How does a binder grip a surface crowded with charge? This site on a gammaproteobacterial phosphoglycolate phosphatase is mostly helical and rich in glutamates, with basic residues and some nonpolar patches among them. Charged groups give up water at a cost when buried, so a binder has to supply partners for them while fitting the patches in between.

The target sequence is: MPQFNNYEAIIFDCDGVILDSNQLKIEAMRNALVAQNLAEESVNECVELFAKNFGRSRFYHVDIFCDEILDVDDDVKHHLKAQLLQSYSQQCKKLYMTASLTPSVEVVLQRSEAVKYVASGSEQNELNTIFERRGLAKYFSKILGSPTKKTELVRQIVSEVSGVAVMIGDARSDLEAAQENNIDFIYYSPYSNVDETMRELAKESGFRVIDSFDEILGEL

The starting binder, a nanobody, is: QVQLVESGGGLVQTGGSLRLSCAASGRTFSLALTGWFRQAPGKEREFVSSIDRSGGSTFYANSVKGRFTISRDNAKNTVYLQMNSLKAEDTAVYYCAAGELSTSRPNRRVFYDYWGQGTQVTVSS

Predicted complex (target, then binder):
């Protein structure tokens, strides 16, 4: 793998890479479920599934909760799904405004001469609004989000890059996007919900693991 | 795209053993879960066993616990089901299945996105 300063383009995931938001999202989903007076064991099971599978949409998760885990009657499912989604979405709007940046990520954004991009599973308009309001948009050539799939977002970015590119992510969906597009991948571990799995994949696939952005600052 | 190919089925006498293999190809890094289901004639497909990607979490249906062992070889992208002390009621088509979600409910079919075509196991007395 080339030294970090040799990349012409860097593609960042947002959650768990730029923003320390993963735990806040888990808490938001737990809060939405707790508000529904559901059995604690079932709530814990839903939250565990959610935390381990961030590559799936909130709609997918809520469907699985109601259809497979929560044991609710069909006549209340539609209302319950709507309540969960509304609560979770409202909490997400607030948490993205308050979530801390991950340590040293802004220094990497400031010092790197590469063209920088965001490819996130977050909704496009929300992502644009949050990055503008938090003063982060200035670092990036493009900030791309859902509903377009992350693999396709990365493909669009790669199509305009003439040099070597890398994606920095914290989950399997980020690795998939990088591999589908034949670019390098760096796993950023500190905030990942799936660290054990990602380290196993690193042994199999050979991608670089960093436990701090300080590790790549020395290469700039 | 993930493709799963089973092998190792056949005819065996009661008390005998067979080892099934499930070879995965394609985008196998996306898989968090691999398992075996089986379907006897006239019955619903039922869960047999599963293993997560690390190999550290294995699950077994009560009817096979202590007799069947699931294992994996990540270098070959292959999962094995060692079936010992076979009984007539183990006669079925065995299906390999794999999913992208990590779950505490690996016996639920909803968590399996990919399925093989199946291999026949017949246990005769």
């Amino acid at each position: 793998m080339p030294q970090f300063n040799n990349y012409e383009a860097i593609i960042f995931d947002c959650d768990g890479v730029i923003l320390d938001s993963n735990q806040l999202k888990i808490e938001a989903m737990r809060n939405a479920l707790v508000a529904q007076n559901l059995a604690e064991e079932s709530v814990n099971e839903c939250v565990e599934l959610f935390a381990k599978n961030f590559g799936r949409s909130r709609f997918y998760h809520v469907d699985i909760f109601c259809d497979e885990i929560l044991d609710v009657d069909d006549d209340v499912k539609h209302h319950l799904k709507a309540q969960l989604l509304q609560s979770y979405s409202q909490q997400c709007k607030k948490l993205y405004m308050t979530a801390s940046l991950t340590p040293s990520v802004e220094v990497v954004l400031q010092r790197s001469e590469a063209v920088k991009y965001v490819a996130s599973g977050s909704e496009q308009n929300e992502l644009n609004t949050i990055f503008e309001r938090r003063g982060l948009a200035k670092y990036f050539s493009k900030i791309l989000g859902s509903p377009t799939k992350k693999t396709e977002l990365v493909r669009q970015i790669v199509s305009e890059v003439s040099g070597v590119a890398v994606m920095i992510g914290d989950a399997r969906s980020d690795l998939e996007a990088a591999q589908e597009n034949n670019i390098d991948f760096i796993y950023y571990s500190p905030y990942s919900n799936v660290d054990e799995t990602m380290r196993e994949l690193a042994k199999e696939s050979g991608f670089r693991v960093i436990d701090s952005f300080d590790e790549i600052l020395g290469e700039l | 795209q993930v493709q799963l190919v089973e092998s190792g089925g056949g005819l065996v006498q009661t008390g005998g053993s067979l080892r099934l293999s499930c070879a995965a190809s394609g985008r196998t890094f996306s898989l968090a879960l691999t398992g075996w289901f089986r379907q006897a004639p006239g019955k619903e497909r039922e869960f047999v066993s599963s293993i997560d990607r690390s190999g550290g979490s294995t699950f077994y249906a009560n009817s096979v616990k202590g007799r069947f062992t699931i294992s994996r070889d990540n270098a070959k992208n292959t999962v094995y089901l060692q079936m010992n002390s076979l009984k007539a009621e183990d006669t079925a088509v065995y299906y390999c299945a794999a999913g992208e979600l990590s779950t505490s409910r690996p016996n639920r079919r909803v968590f399996y996105d990919y399925w093989g075509q199946g291999t026949q196991v017949t246990v005769s007395s």

Numbering runs sequentially along each chain, not by an antibody scheme. All structures and binding changes here are computed predictions, not measurements. Each trial modifies the reference, the best design so far, and changed positions always belong to the binder.

Problem: What follows from R to P at position 27 and L to I at position 101?

Solution: The pair is predicted to destabilize the complex greatly, leaving no reliable pose. In the reference, R27 in CDR1 forms salt bridges with target E176 and E180, while L101 in CDR3 rests against target N53, R56 and Y60. Proline constrains the backbone and isoleucine branches closer to it, so either could disturb its loop.

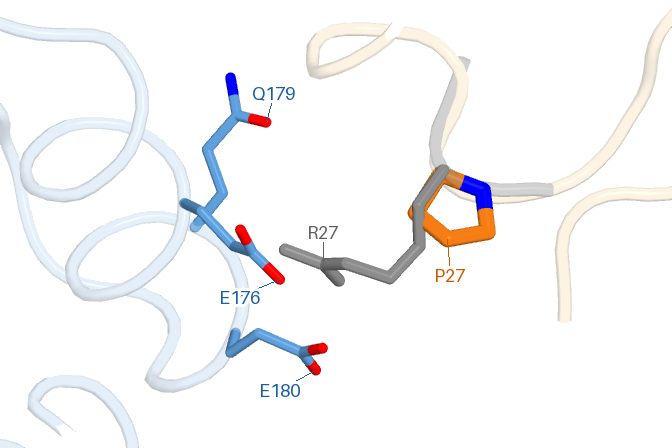
R to P at position 27, overlaid on the earlier pose by target E176, Q179 and E180, with the old side chain gray, the new orange and the target blue. Each close-up shows one of several predicted models, with close polar atoms joined by dashes; a bond that most other predictions lack is treated as absent in the text.

Problem: How about R to N at position 27 and S to N at position 54?

Solution: This variant comes out far behind in the prediction, with no dependable placement. Asparagine lacks the reach and charge of R27, and S54 in CDR2 only grazes target E200. Neither change can be singled out.

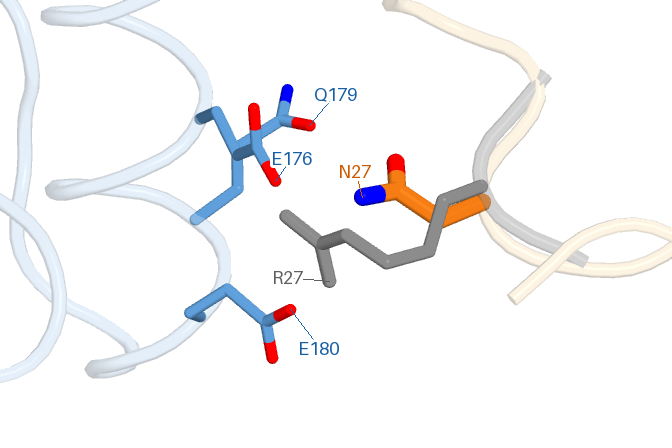
R to N at position 27, overlaid on the earlier pose near target E176, Q179 and E180.

Problem: What comes of L to I at position 31 and S to F at position 102?

Solution: Together they are predicted to stabilize the complex, and both enter the reference. Position 31 in CDR1 skims target R172 before and after. F102 keeps serine's packing on target K52 and backbone hydrogen bond to N53, and also reaches R172, V194 and T197. The added nonpolar contact may help, though its effect is not isolated.

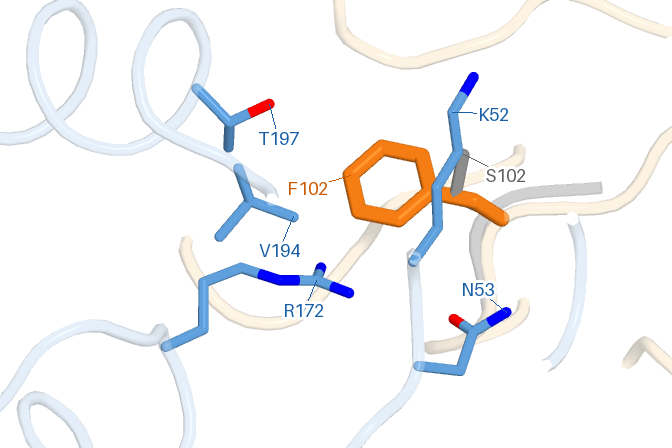
S to F at position 102 among target K52, N53, R172, V194 and T197.

Problem: What about F to Y at position 102 and T to I at position 103?

Solution: The design comes out behind in the prediction. Y102 gains a hydrogen bond to target R172 but leaves V194, and I103 packs against target L49, which threonine only brushes. Meanwhile binder S104, R105 and V110 lose contacts with target E45, the E68 backbone and I64, respectively. The local gains may come at the expense of the rest of CDR3.

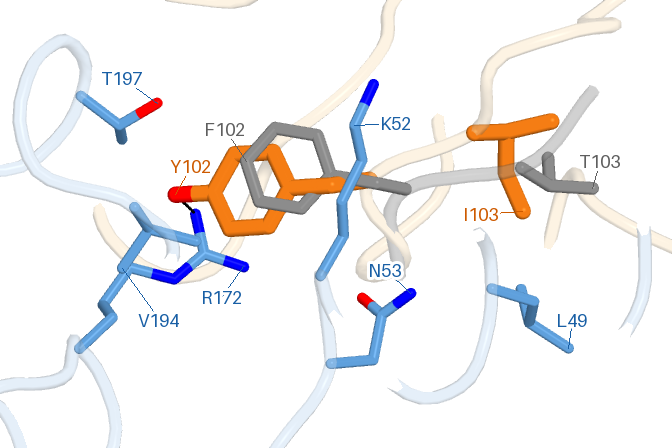
F to Y at position 102 and T to I at position 103, with target L49, K52, N53, R172, V194 and T197.

Problem: Where do F to V at position 102 and R to H at position 105 lead?

Solution: The result comes out ahead in the prediction and becomes the reference. V102 retains only target K52 and the backbone bond to N53. H105 still lies against target E45 but gives up arginine's salt bridge there and its contacts with E68 and I69. Binder R108 trades its salt bridge with target E68 for one with E45, and binder S104 switches from target E45 to E48. The changed residues touch less, so any benefit may lie in how the loop settles.

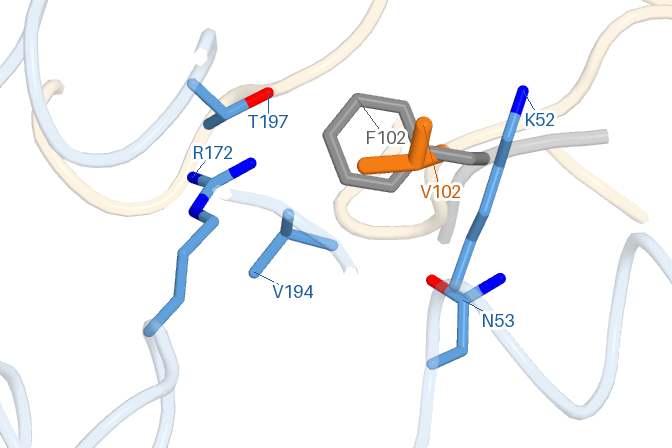
F to V at position 102, with target K52, N53, R172, V194 and T197.

Problem: What is the effect of F to R at position 29 and S to Y at position 30?

Solution: The prediction puts this pair far behind. F29 packs on target E176 and bonds to R172 through the backbone, whereas R29 instead hydrogen-bonds to target S205. Y30 keeps serine's backbone bond to R172 and adds contacts with target E176 and Q179. Losing the phenylalanine's seat may matter, but the contacts do not explain so large a drop.

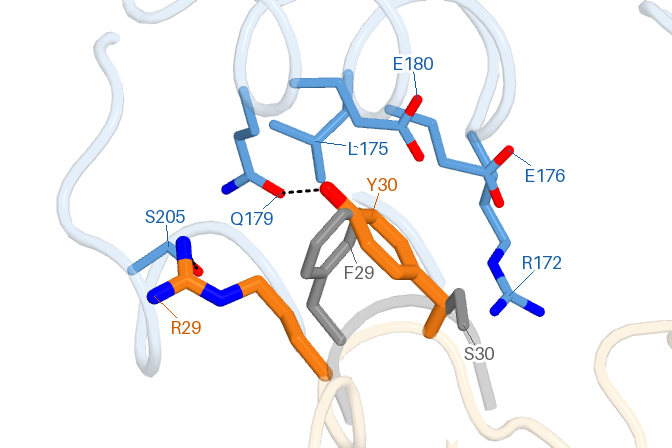
F to R at position 29 and S to Y at position 30, with target R172, L175, E176, Q179, E180 and S205.

Problem: How do R to I at position 53 and R to K at position 108 fare?

Solution: They are predicted to destabilize the complex. Binder R53 packs on target L201 and pairs with E204, despite the nearby positive charge of R172, while isoleucine scarcely reaches L201. K108 keeps the salt bridge to target E45 but loses the E68 backbone bond and I69 packing. Arginine's length and broad hydrogen-bonding tip may count at both places.

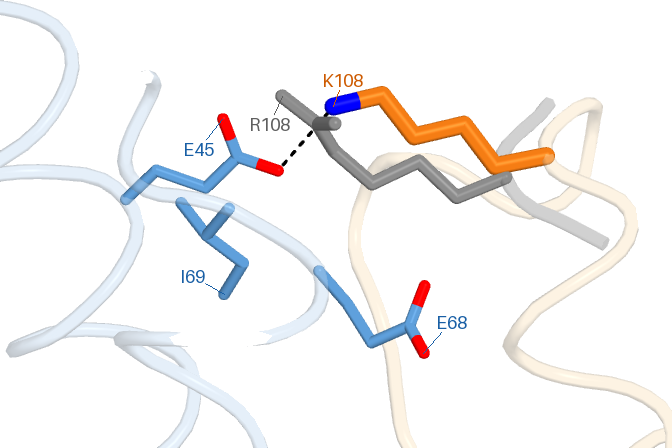
R to K at position 108 beside target E45, E68 and I69.

Problem: What happens with L to Y at position 101 and S to H at position 104?

Solution: A large destabilization of the complex is predicted, and no convincing pose remains. Larger rings replace both the leucine against target N53, R56 and Y60 and the serine bonded to target E48. Either may fit poorly.

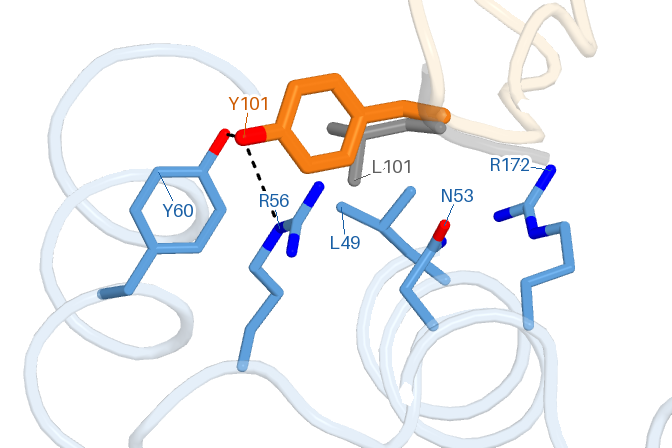
L to Y at position 101, with target L49, N53, R56, Y60 and R172.

Problem: What results from S to R at position 30 and F to W at position 111?

Solution: The variant falls far behind in the prediction and cannot be placed reliably. Arginine brings positive charge where S30 bonds to target R172, and tryptophan enlarges the CDR3 ring resting on target L49. Repulsion and crowding are both plausible.

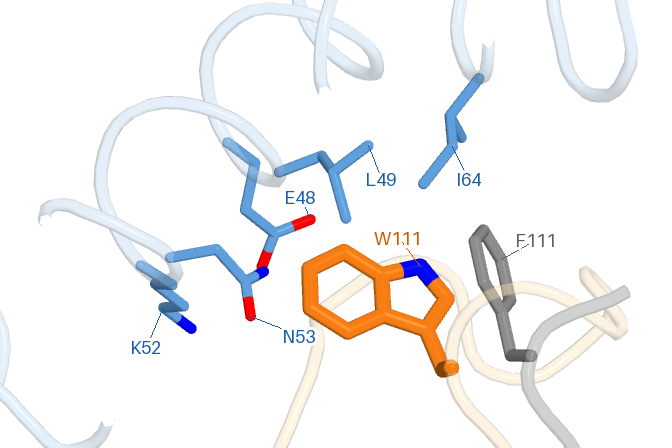
F to W at position 111, with target E48, L49, K52, N53 and I64.

Problem: What about R to K at position 27 and S to G at position 30?

Solution: The design comes out about level in the prediction, so the reference stays. K27 loses the salt bridges to target E176 and E180, and G30 loses the backbone bond to R172, leaving only glancing contact. These bonds appear dispensable, so lost salt bridges alone probably do not explain the earlier results at position 27.

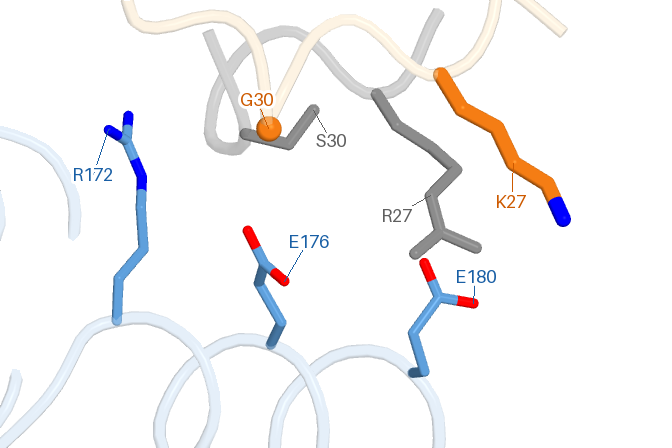
R to K at position 27 and S to G at position 30, with target R172, E176 and E180.

Problem: How does the binder take R to G at position 53 and L to Y at position 101?

Solution: The complex is predicted to be greatly destabilized, with no trustworthy pose. Glycine has no side chain to reach target L201 or E204, and tyrosine again replaces the leucine beside target Y60. The repeat casts suspicion on Y101 without isolating it.

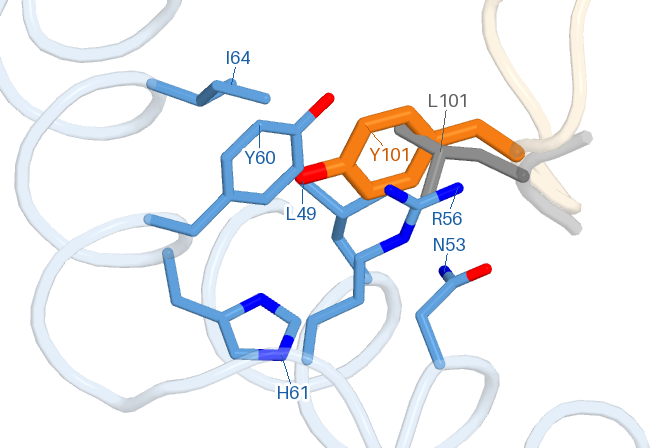
L to Y at position 101, with target L49, N53, R56, Y60, H61 and I64.

Problem: What follows from S to D at position 30 and L to R at position 101?

Solution: This pair comes out far behind in the prediction, its placement unresolved. Aspartate adds negative charge near target E176, and arginine puts positive charge where leucine meets target R56. Either could be repelled.

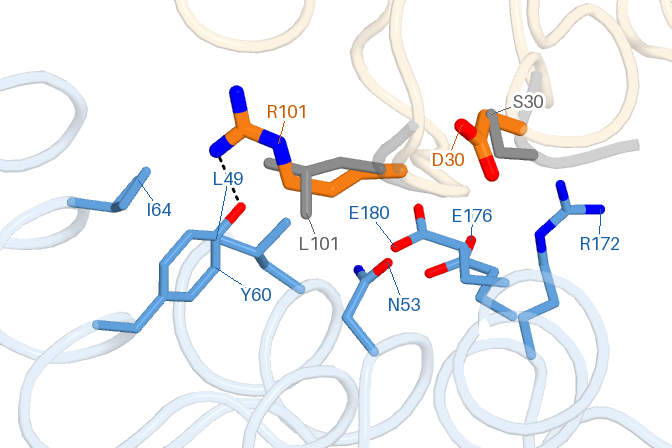
L to R at position 101 and S to D at position 30, with target L49, N53, Y60, I64, R172, E176 and E180.

Problem: What comes of T to H at position 103 and R to N at position 108?

Solution: These changes are predicted to destabilize the complex severely, and no firm pose emerges. T103 has only slight contact with target L49, whereas R108 engages target E45, E68 and I69. A short, neutral asparagine probably cannot do that job, though the histidine may also interfere.

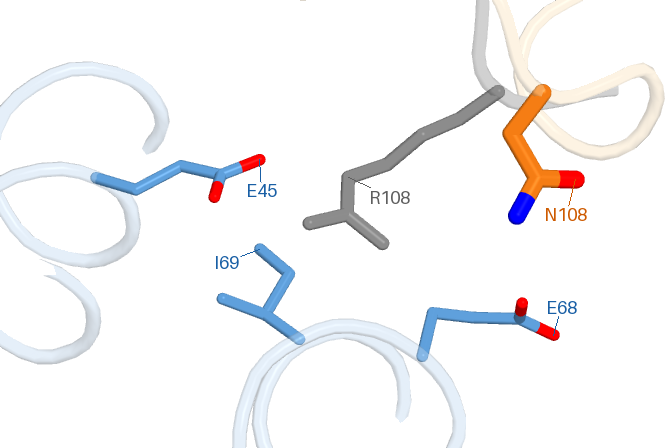
R to N at position 108, overlaid on the earlier pose near target E45, E68 and I69.

Problem: Where do A to N at position 32 and R to N at position 53 lead?

Solution: The design lands far behind in the prediction, and its pose shifts. Before, A32 grazes target R172 and R53 holds target L201 and E204. Neither asparagine keeps a steady contact, which suggests R53 helps position the binder.

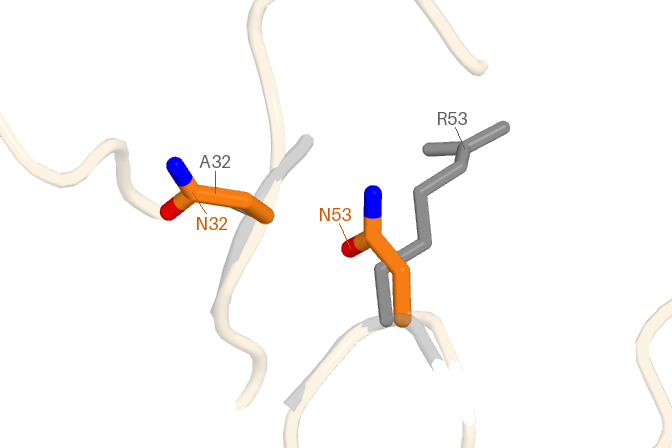
R to N at position 53 and A to N at position 32, with the old binder overlaid on the new pose and no target residue near enough to draw.

Problem: What is the effect of R to W at position 53 and H to K at position 105?

Solution: The variant comes out behind in the prediction. W53 packs on target R172, T197 and L201 but forfeits the E204 salt bridge. K105 lies against target E45 as histidine does, and binder R108 slips off target I69. The added packing seems not to repay these losses.

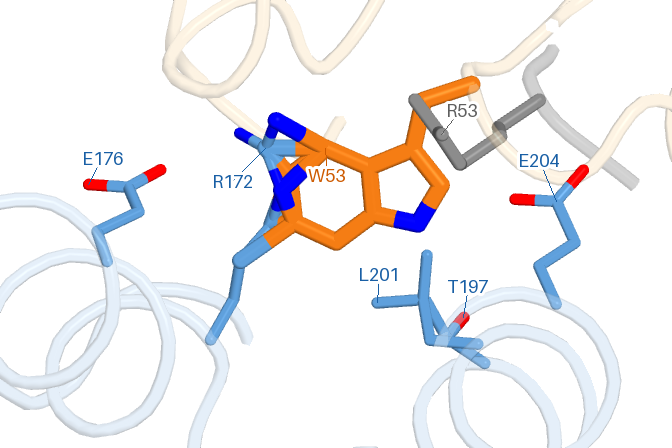
R to W at position 53, with target R172, E176, T197, L201 and E204.

Problem: How do E to D at position 100 and L to S at position 101 fare?

Solution: They are predicted to destabilize the complex greatly, leaving the pose uncertain. Aspartate shortens the side chain that pairs with target R56, and serine removes leucine's nonpolar bulk from the same area. Both may loosen this stretch of CDR3.

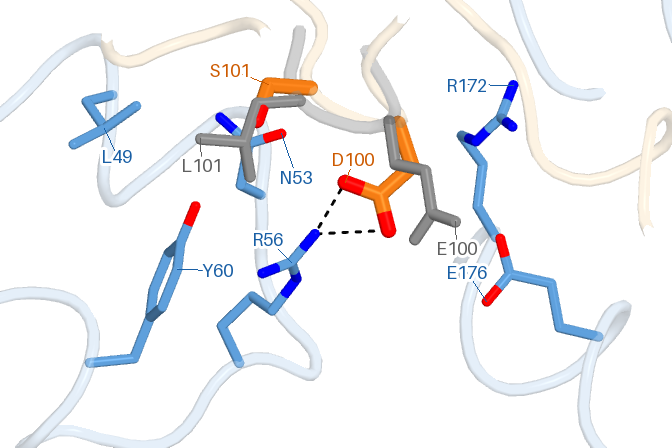
L to S at position 101 and E to D at position 100, with target L49, N53, R56, Y60, R172 and E176.

The best design carries L to I at position 31, S to V at position 102 and R to H at position 105. It comes out far ahead of the start in the prediction, with a moderately confident interface.

Its sequence is: QVQLVESGGGLVQTGGSLRLSCAASGRTFSIALTGWFRQAPGKEREFVSSIDRSGGSTFYANSVKGRFTISRDNAKNTVYLQMNSLKAEDTAVYYCAAGELVTSHPNRRVFYDYWGQGTQVTVSS

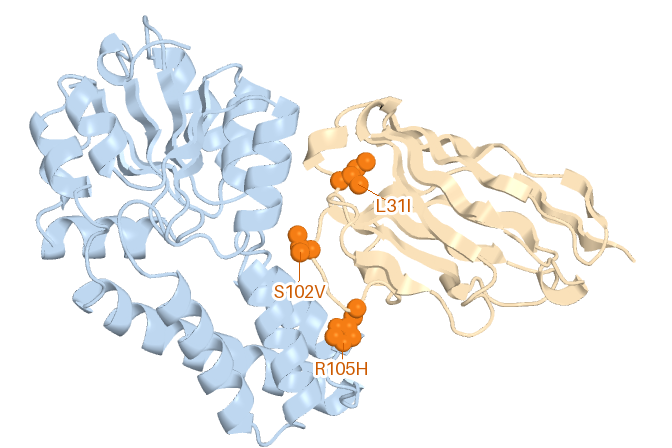
The final complex, with the target pale blue, the binder pale orange and side chains differing from the start as orange spheres.

Because every trial pairs two changes, lessons for single positions are inferences. The predictions favor a CDR3 with leucine at 101 against target N53, R56 and Y60, glutamate at 100 paired with target R56, and phenylalanine at 111 on target L49. They favor arginines that combine charge with packing, at 53 for target E204 and L201 and at 108 for target E45 and I69. A compact valine at 102 works together with histidine at 105. In CDR1 they favor phenylalanine at 29 and a small, neutral residue at 30, while the salt bridges from 27 look optional. They disfavor replacing L101, R53 or R108, and adding bulk merely to touch more of the target.